The target is NADH:ubiquinone oxidoreductase from Gammaproteobacteria.

Target sequence: MKYIIFALTLVVSGTANAAVHVRDALIESVYCGYVDTYDMCSILFTSDTVLHEKEGSCHTLPAKRMQFKVDTPIGQSLLSLALTAYSTKARVEVYARDKCTIYPGLSDVNFITIK

Starting nanobody, numbered sequentially along the chain: DVQLVESGGGLVQPGGSLRLSCAASGFTFSDYYMSWFRQAPGKEREFIGAIDVGGDKKYYAVSEKGRFTISRDNSKNTLYLQMNSLRPEDTAVYYCAAYLPRDDDSPDGFKIYWGQGTLVTVSS

Co-folded model of the target and the binder:
């Protein structure tokens, strides 16, 4: 039966890697600076933003903030997208990997989409 | 002088247990979130668990849930990780970290304190 297969799939499909994302969010601020030994930028979303997280995510701090490094071409592109969205007051969708390699408890940005 | 010093690592057989400690000094321990991370050779640093300032909220990576217990004693400025049912895949250097919640853009809030690490080897 469909429900039994669906229920079994849910039980079997538990994974260790969880994604964190925001849908249709506004950017409150864009910070760029140093954290220890590397350059990074950080996006703070407005306080009404909903973080969609899976259980066991490393995004354990309450702050609605995600980080990315800016020492790569893609990092510079992420900064350009963030600044454009901030300055035009555009809504964004942002996905983060379940990795907190820049600041403990806050997710590393994977990609940004301006809506 | 801020210090985080991990201890309790060592060689243990599969199925065994270890309790790691992280002794903190030089800052107000009770104001900081704490986490455990580990890093195996050739791999990226991996989140294990985190605990809030009061010790009320505890967070675990899904793969570690049920085997590891994070705790803190703010009167002793010490963070703990109880590791049970250890496997060879748990072999790594274990690090503690202290950090603030970062709900604003204050320069004082983007500070991370890391320990030097303690080696855990799980092998027969």
């Amino acid at each position: 039966m469909k429900y039994i297969i669906f229920a079994l799939t849910l039980v079997v499909s538990g994974t260790a890697n969880a994604a964190v994302h925001v849908r249709d969010a506004l950017i409150e601020s864009v910070y760029c600076g140093y954290v220890d030994t590397y350059d990074m930028c950080s996006i703070l979303f407005t306080s009404d933003t909903v973080l969609h997280e899976k259980e066991g995510s490393c995004h354990t701090l309450p702050a609605k903030r995600m980080q990315f490094k800016v020492d790569t071409p893609i990092g510079q592109s992420l900064l350009s997208l963030a600044l454009t969205a901030y300055s035009t007051k555009a809504r964004v969708e942002v996905y983060a990997r379940d990795k907190c390699t820049i600041y403990p408890g806050l997710s590393d940005v994977n990609f940004i989409t301006i809506k | 002088d801020v210090q985080l010093v991990e201890s309790g690592g060592g060689l243990v057989q599969p199925g065994g247990s270890l309790r790691l400690s992280c002794a903190a000094s030089g800052f107000t321990f009770s104001d900081y979130y704490m986490s455990w991370f580990r890093q195996a050779p050739g791999k990226e640093r991996e989140f294990i668990g985190a605990i809030d300032v009061g010790g009320d909220k505890k967070y675990y990576a899904v793969s570690e849930k049920g085997r590891f217990t994070i705790s803190r004693d703010n009167s002793k400025n010490t963070l703990y990780l109880q590791m049970n049912s250890l496997r060879p895949e748990d072999t790594a250097v274990y690090y503690c970290a202290a950090y603030l919640p970062r709900d604003d853009d204050s320069p004082d809030g983007f500070k991370i304190y890391w320990g030097q690490g303690t080696l855990v080897t799980v092998s027969s």

Everything said here about binding, structures and outcomes alike, comes from computational prediction rather than measurement.

What does Y99L+R102E do to the starting design?

It is expected to reduce affinity greatly. Both positions lie in the binder's CDR3 loop, where Y99 rests against target L61, Y103 and P104, and R102 touches target Y103 and L106 and makes a backbone hydrogen bond to target R65. The variant cannot be placed reliably on the target, and the effects of its two substitutions cannot be separated. The starting design stays.

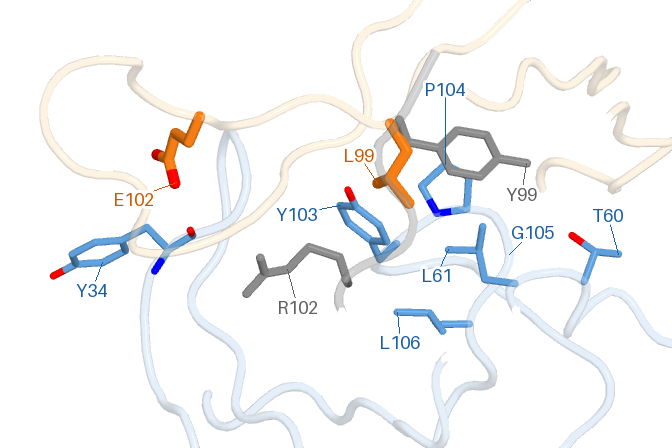
Y99L+R102E laid onto the earlier pose near target L61, Y103, P104 and L106, with old side chains gray, new ones orange and target residues blue. Dashes in these pictures mark polar contacts in a single prediction; the text follows the consensus of the predictions, so the two can differ.

How does D105G+K111D fare?

Predicted affinity falls, and the pair is dropped. In CDR3, D105 forms a salt bridge with target R65, hydrogen-bonds to target S29 and lies against target Y31, while K111 only grazes target D36 and Y103. No dependable pose emerges. Losing the acidic side chain at 105 is a plausible cost, though the charge reversal at 111 may also matter.

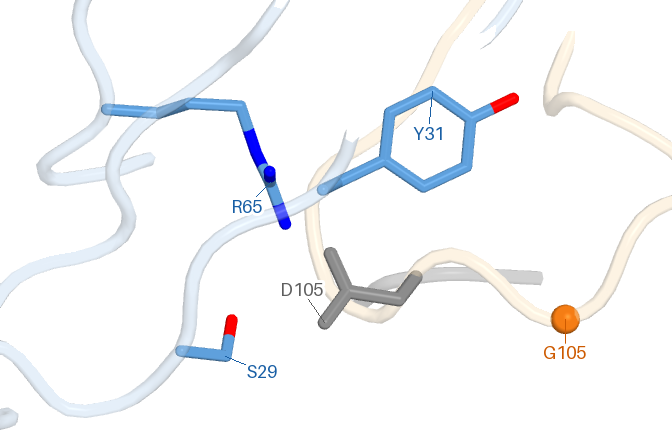
D105G laid onto the earlier pose, with target S29, Y31 and R65.

What happens with Y99F?

A large loss of affinity is expected, so tyrosine stays. Phenylalanine keeps the ring that meets target L61, Y103 and P104 and lacks only the hydroxyl, yet the binder's placement becomes uncertain. This suggests that the hydroxyl matters, although the starting contacts show no hydrogen bond that would explain why.

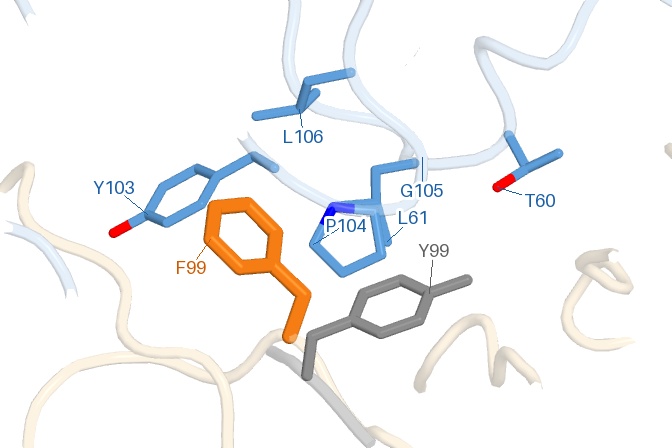
Y99F with target T60, L61, Y103 and P104.

What is the effect of Y59N, in CDR2?

Affinity is expected to stay about the same. Binder Y59 leans on target T60. The smaller asparagine keeps that contact, touches target G56 and hydrogen-bonds to the backbone of target G56 and S57. The new polar contacts may simply offset the loss of the aromatic surface. The substitution is not carried forward.

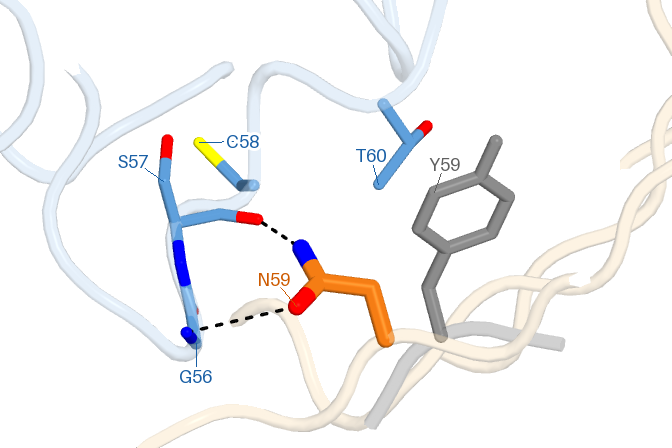
Y59N with target G56, S57, C58 and T60.

How does Y99I compare with the starting design?

It is expected to reduce affinity sharply and is set aside. Isoleucine is hydrophobic, but it is shorter than tyrosine and branches close to the backbone. The variant has no reliable pose to inspect. A reasonable inference is that hydrophobicity alone cannot replace tyrosine against target L61, Y103 and P104.

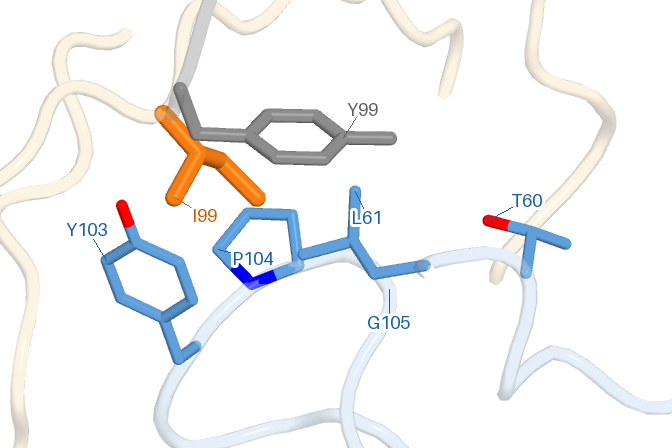
Y99I laid onto the earlier pose, with target T60, L61, Y103 and P104.

What comes of P101R+F110Y, both in CDR3?

Modelled affinity drops steeply, and neither is kept. Binder P101 touches target P62, and binder F110 nestles among target Y31, V35, M40, R65 and Y103. Arginine brings bulk and charge to a compact position, while tyrosine adds a hydroxyl in largely hydrophobic surroundings. Either could be responsible, and the modelled complex is too uncertain to tell.

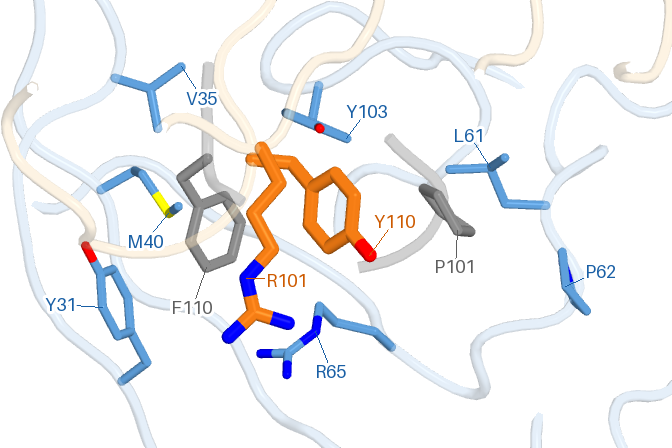
P101R+F110Y laid onto the earlier pose, with target Y31, V35, M40, P62, R65 and Y103.

What does L100D do?

It leaves expected affinity essentially unchanged. This CDR3 residue hydrogen-bonds to target Y103 through its backbone, which aspartate does too, probably explaining why so different a side chain is tolerated. Elsewhere, binder E44 gains a salt bridge to target R97, binder V62 meets target E55, and binder Y99 hydrogen-bonds to target T60, while binder R102 loses its contacts with target R65 and Y103. The starting design remains the best design so far.

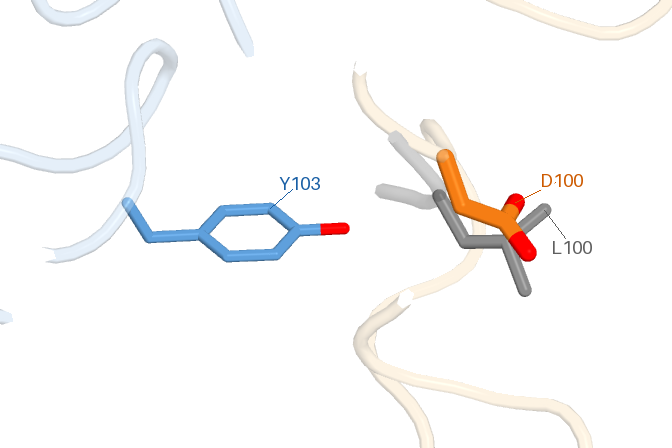
L100D beside target Y103.

How does R102N fare?

It is expected to enhance affinity. Binder R102 touches target Y103 and L106 and makes a backbone hydrogen bond to target R65, but it also holds its positive charge near that arginine. Neutral asparagine lies against R65 and hydrogen-bonds to it, so relief of repulsion is a likely contributor. Binder K111 also gains a backbone hydrogen bond to target Y103, and binder V62 reaches target E55. This variant becomes the best design so far.

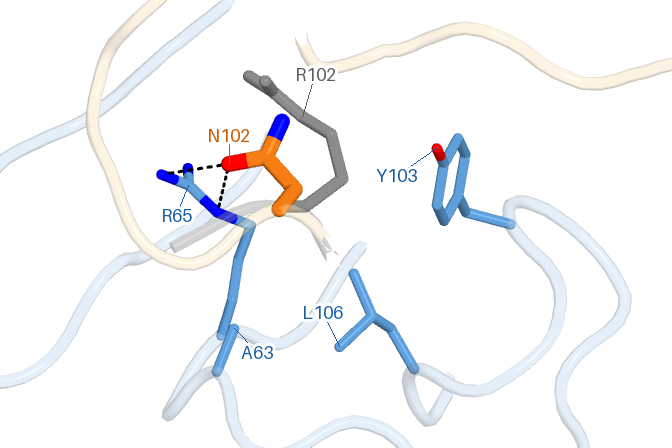
R102N with target A63, R65, Y103 and L106.

With N102 in place, what is the effect of D105G?

The prediction is a large reduction in affinity, with no trustworthy pose. Binder D105 sits near the like-charged target E28, but it hydrogen-bonds to target S29 and pairs with target R65. Glycine offers neither side-chain interaction and makes the loop more flexible. Because the substitution is made alone, the loss can be assigned to position 105, and aspartate is retained.

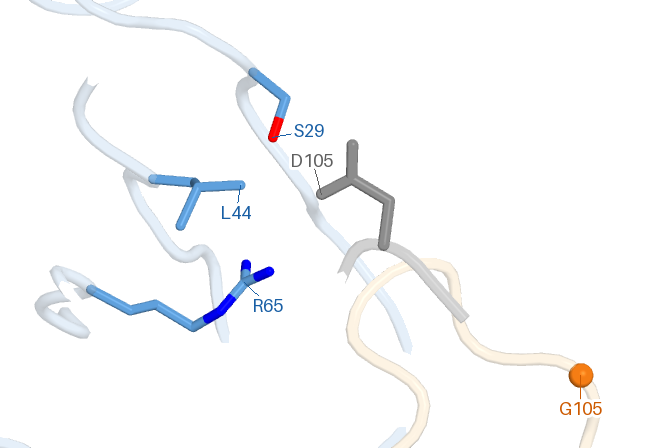
D105G laid onto the earlier pose, with target S29, L44 and R65.

What happens with F110W?

Affinity is expected to fall a long way, so phenylalanine stays. Binder F110 fills the space bounded by target Y31, V35, M40, R65 and Y103. Tryptophan is also aromatic, but its double ring may be too large or the wrong shape for that pocket. This remains an inference, since the variant does not settle convincingly on the target.

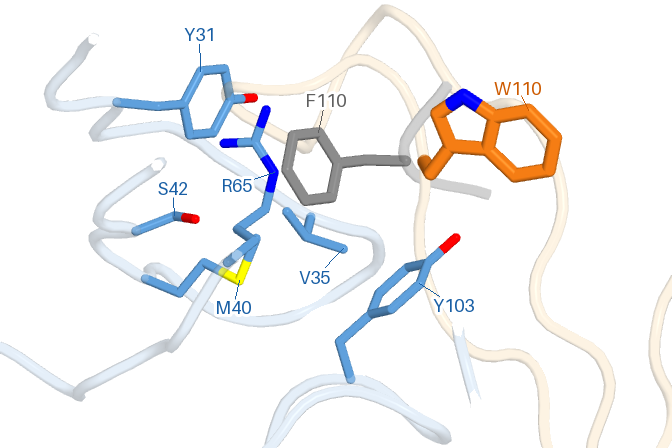
F110W laid onto the earlier pose, with target Y31, V35, M40, S42, R65 and Y103.

How does Y99I+K111Y compare with the best design so far?

The pair is expected to reduce affinity greatly and is not adopted. It removes the tyrosine that meets target L61, Y103 and P104, and places a bulky ring at 111, whose backbone bonds to target Y103. The new contacts cannot be read with confidence. Y99I alone is very costly in the starting design and could suffice here, so little can be said about K111Y.

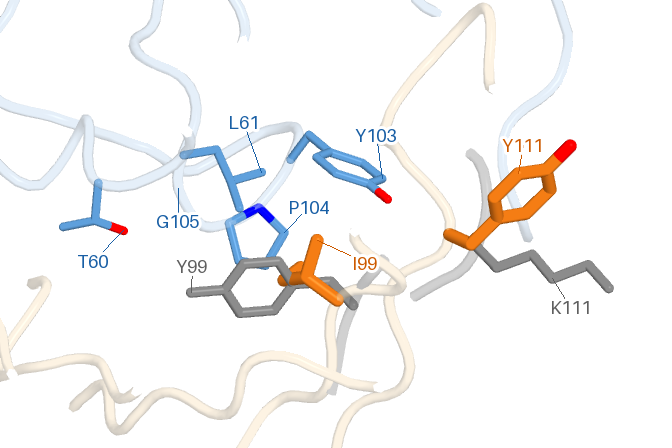
Y99I+K111Y laid onto the earlier pose, with target T60, L61, Y103 and P104.

What comes of N102S+F110G?

Computed affinity is reduced, and the R102N variant stays ahead. Serine only brushes target L61, A63 and R65, without asparagine's hydrogen bond, and glycine leaves the phenylalanine pocket with no lasting contact. The binder shifts, losing the salt bridge from its D105 to target R65 and the backbone bond from its K111 to target Y103. Both substitutions give up contacts, so both may contribute.

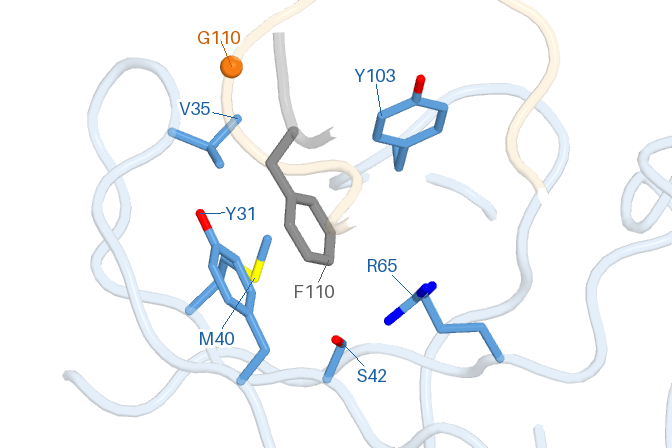
F110G with target Y31, V35, M40, S42, R65 and Y103.

What does V53P+N102P do?

Together they are expected to enhance affinity, and this variant becomes the best design so far. Position 53, in CDR2, has no persistent target contact before or after. At 102, proline gives up asparagine's hydrogen bond but fits against target R65, Y103 and L106, and its ring may steady CDR3.

The surroundings adjust as well. Binder D104 takes over from D105 in the salt bridge to target R65 and hydrogen-bonds to target S29. Binder E44 meets target T101, while binder G109 loses its backbone bond to target Y103. The contacts point toward P102, but no variant separates the two new prolines.

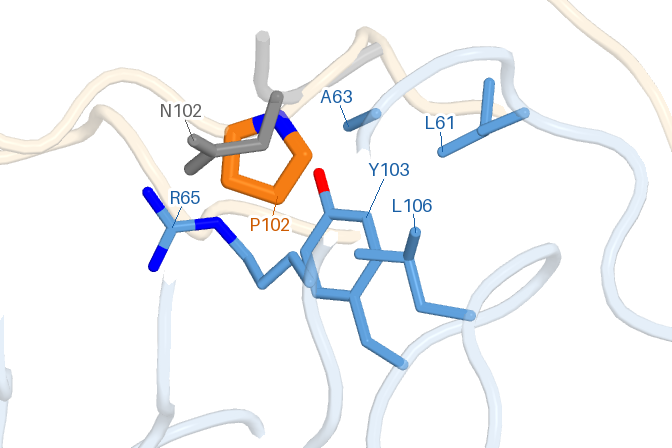
N102P with target L61, A63, R65, Y103 and L106.

With both prolines carried forward, how does Y59S+L100W fare?

Lower affinity is predicted, and the pair is left behind. Serine at 59 scarcely reaches target T60, where tyrosine makes firm contact, and tryptophan at 100 offers only the existing backbone bond to target Y103. Binder D104 loses its bonds to target S29 and R65, the salt bridge returning to binder D105, and binder P102 trades its packing against R65 for a backbone hydrogen bond. Which substitution drives the loss is unresolved.

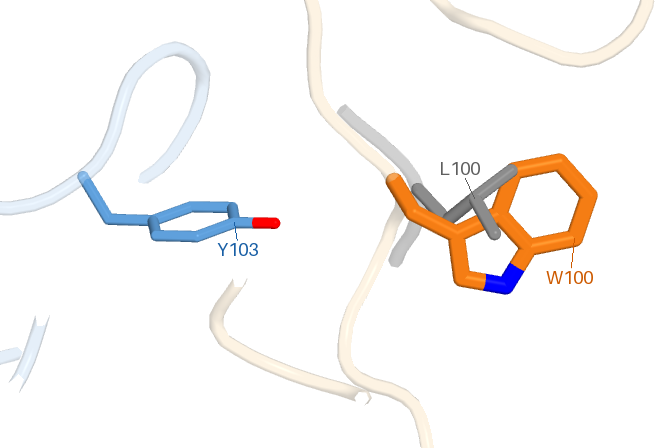
L100W beside target Y103.

What is the effect of Y33W, in CDR1?

No appreciable change in affinity is expected. Binder Y33 lies against target L61, and tryptophan keeps that contact while extending to target T60. There seems to be room for the larger ring, but the extra contact brings no clear benefit, and tyrosine is kept.

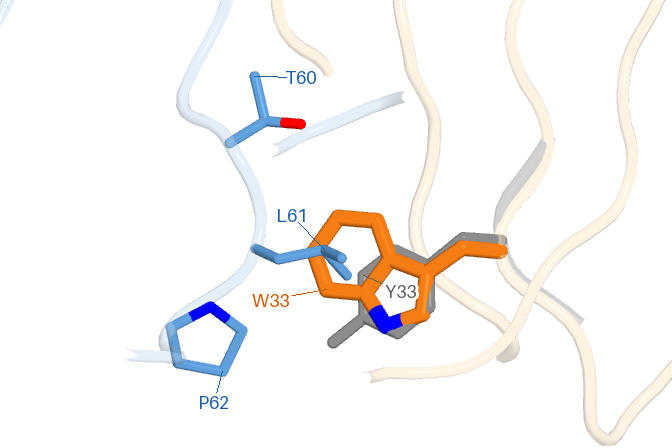
Y33W with target T60, L61 and P62.

What happens with P102V+I112V?

This CDR3 pair is expected to reduce affinity severely and is not kept. Valine at 102 replaces the proline ring beside target R65, Y103 and L106. Valine at 112 trims a carbon from the side chain that touches target V35, Y103 and P104. The variant cannot be positioned with confidence, and the result does not show whether I112V is harmful by itself.

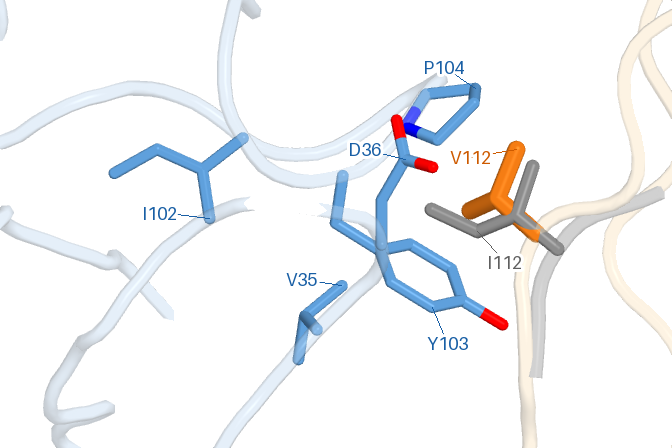
I112V laid onto the earlier pose, with target V35, D36, Y103 and P104.

How does F110L compare with the best design so far?

It is expected to reduce affinity, and phenylalanine is retained. Binder F110 sits among target Y31, V35, M40, S42, R65 and Y103, whereas leucine keeps no consistent contact with the target. Binder P107 comes to rest on target Y31, but binder E44, Y99 and P102 lose their packing against target T101, Y103 and R65, respectively. The smaller, nonaromatic side chain probably fills the pocket too poorly to hold the rest of the interface in place.

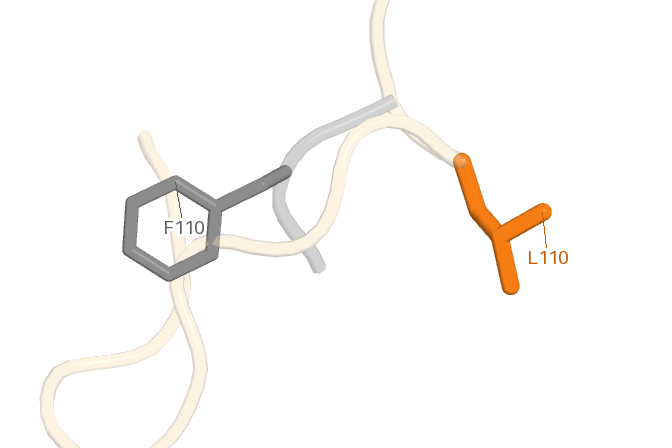
F110L, with the earlier binder laid onto the new pose and no target residue near enough to be drawn.

What does P102V do on its own?

Predicted affinity falls greatly, with no reliable pose, so proline stays and I112V is not needed to explain the loss with P102V+I112V. Valine is nonpolar and close to proline in size, which suggests that hydrophobic contact with target Y103 and L106 is not enough. Its branched side chain may disfavor a loop shape that proline and asparagine both allow.

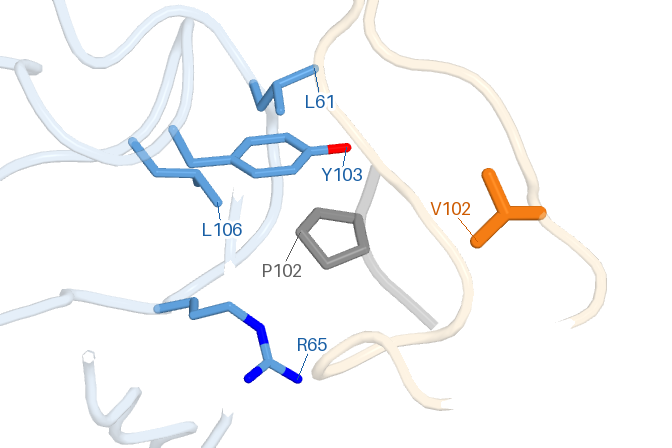
P102V laid onto the earlier pose, with target L61, R65, Y103 and L106.

Which design ranks highest overall?

It is the one carrying V53P+R102P relative to the start, reached by way of R102N. These substitutions are expected to enhance affinity greatly over the starting design, and the interface is predicted with moderate confidence.

Final sequence: DVQLVESGGGLVQPGGSLRLSCAASGFTFSDYYMSWFRQAPGKEREFIGAIDPGGDKKYYAVSEKGRFTISRDNSKNTLYLQMNSLRPEDTAVYYCAAYLPPDDDSPDGFKIYWGQGTLVTVSS

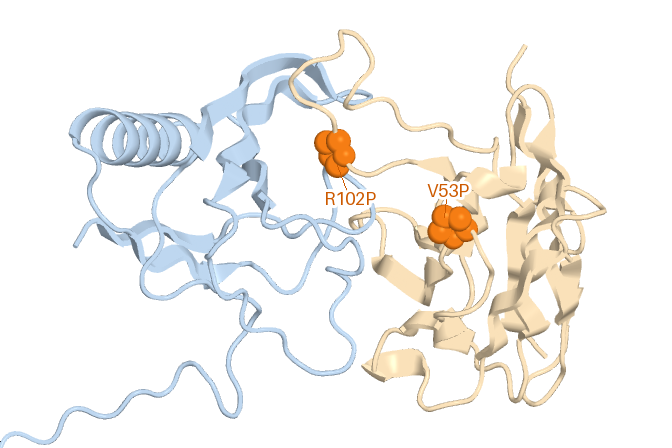
The whole final complex, with the target pale blue, the binder pale orange and the side chains that differ from the start as orange spheres.

What does this target want from a binder?

The predictions favor an interface carried by CDR3, fitted around target Y103, P104 and R65. They favor tyrosine at binder position 99, where neither phenylalanine nor isoleucine can stand in, and phenylalanine at 110, in the pocket lined by target Y31, V35 and M40, where both tryptophan and leucine lower expected affinity. At 102 they favor proline, tested together with P53, followed by asparagine. They also favor an aspartate within reach of target S29 and R65, supplied by binder D105 or, in the final design, D104.

Around this core, binder I112, F37 and W114 meet target P104, and framework residues E44 and R45 form salt bridges with target R97 and D36, though none of these is tested alone. Binder positions 33, 59 and 100 each accept a single substitution with little predicted effect. The predictions argue against replacing Y99, resizing F110, removing the acidic partner of target R65, or placing valine or a positive charge at binder position 102.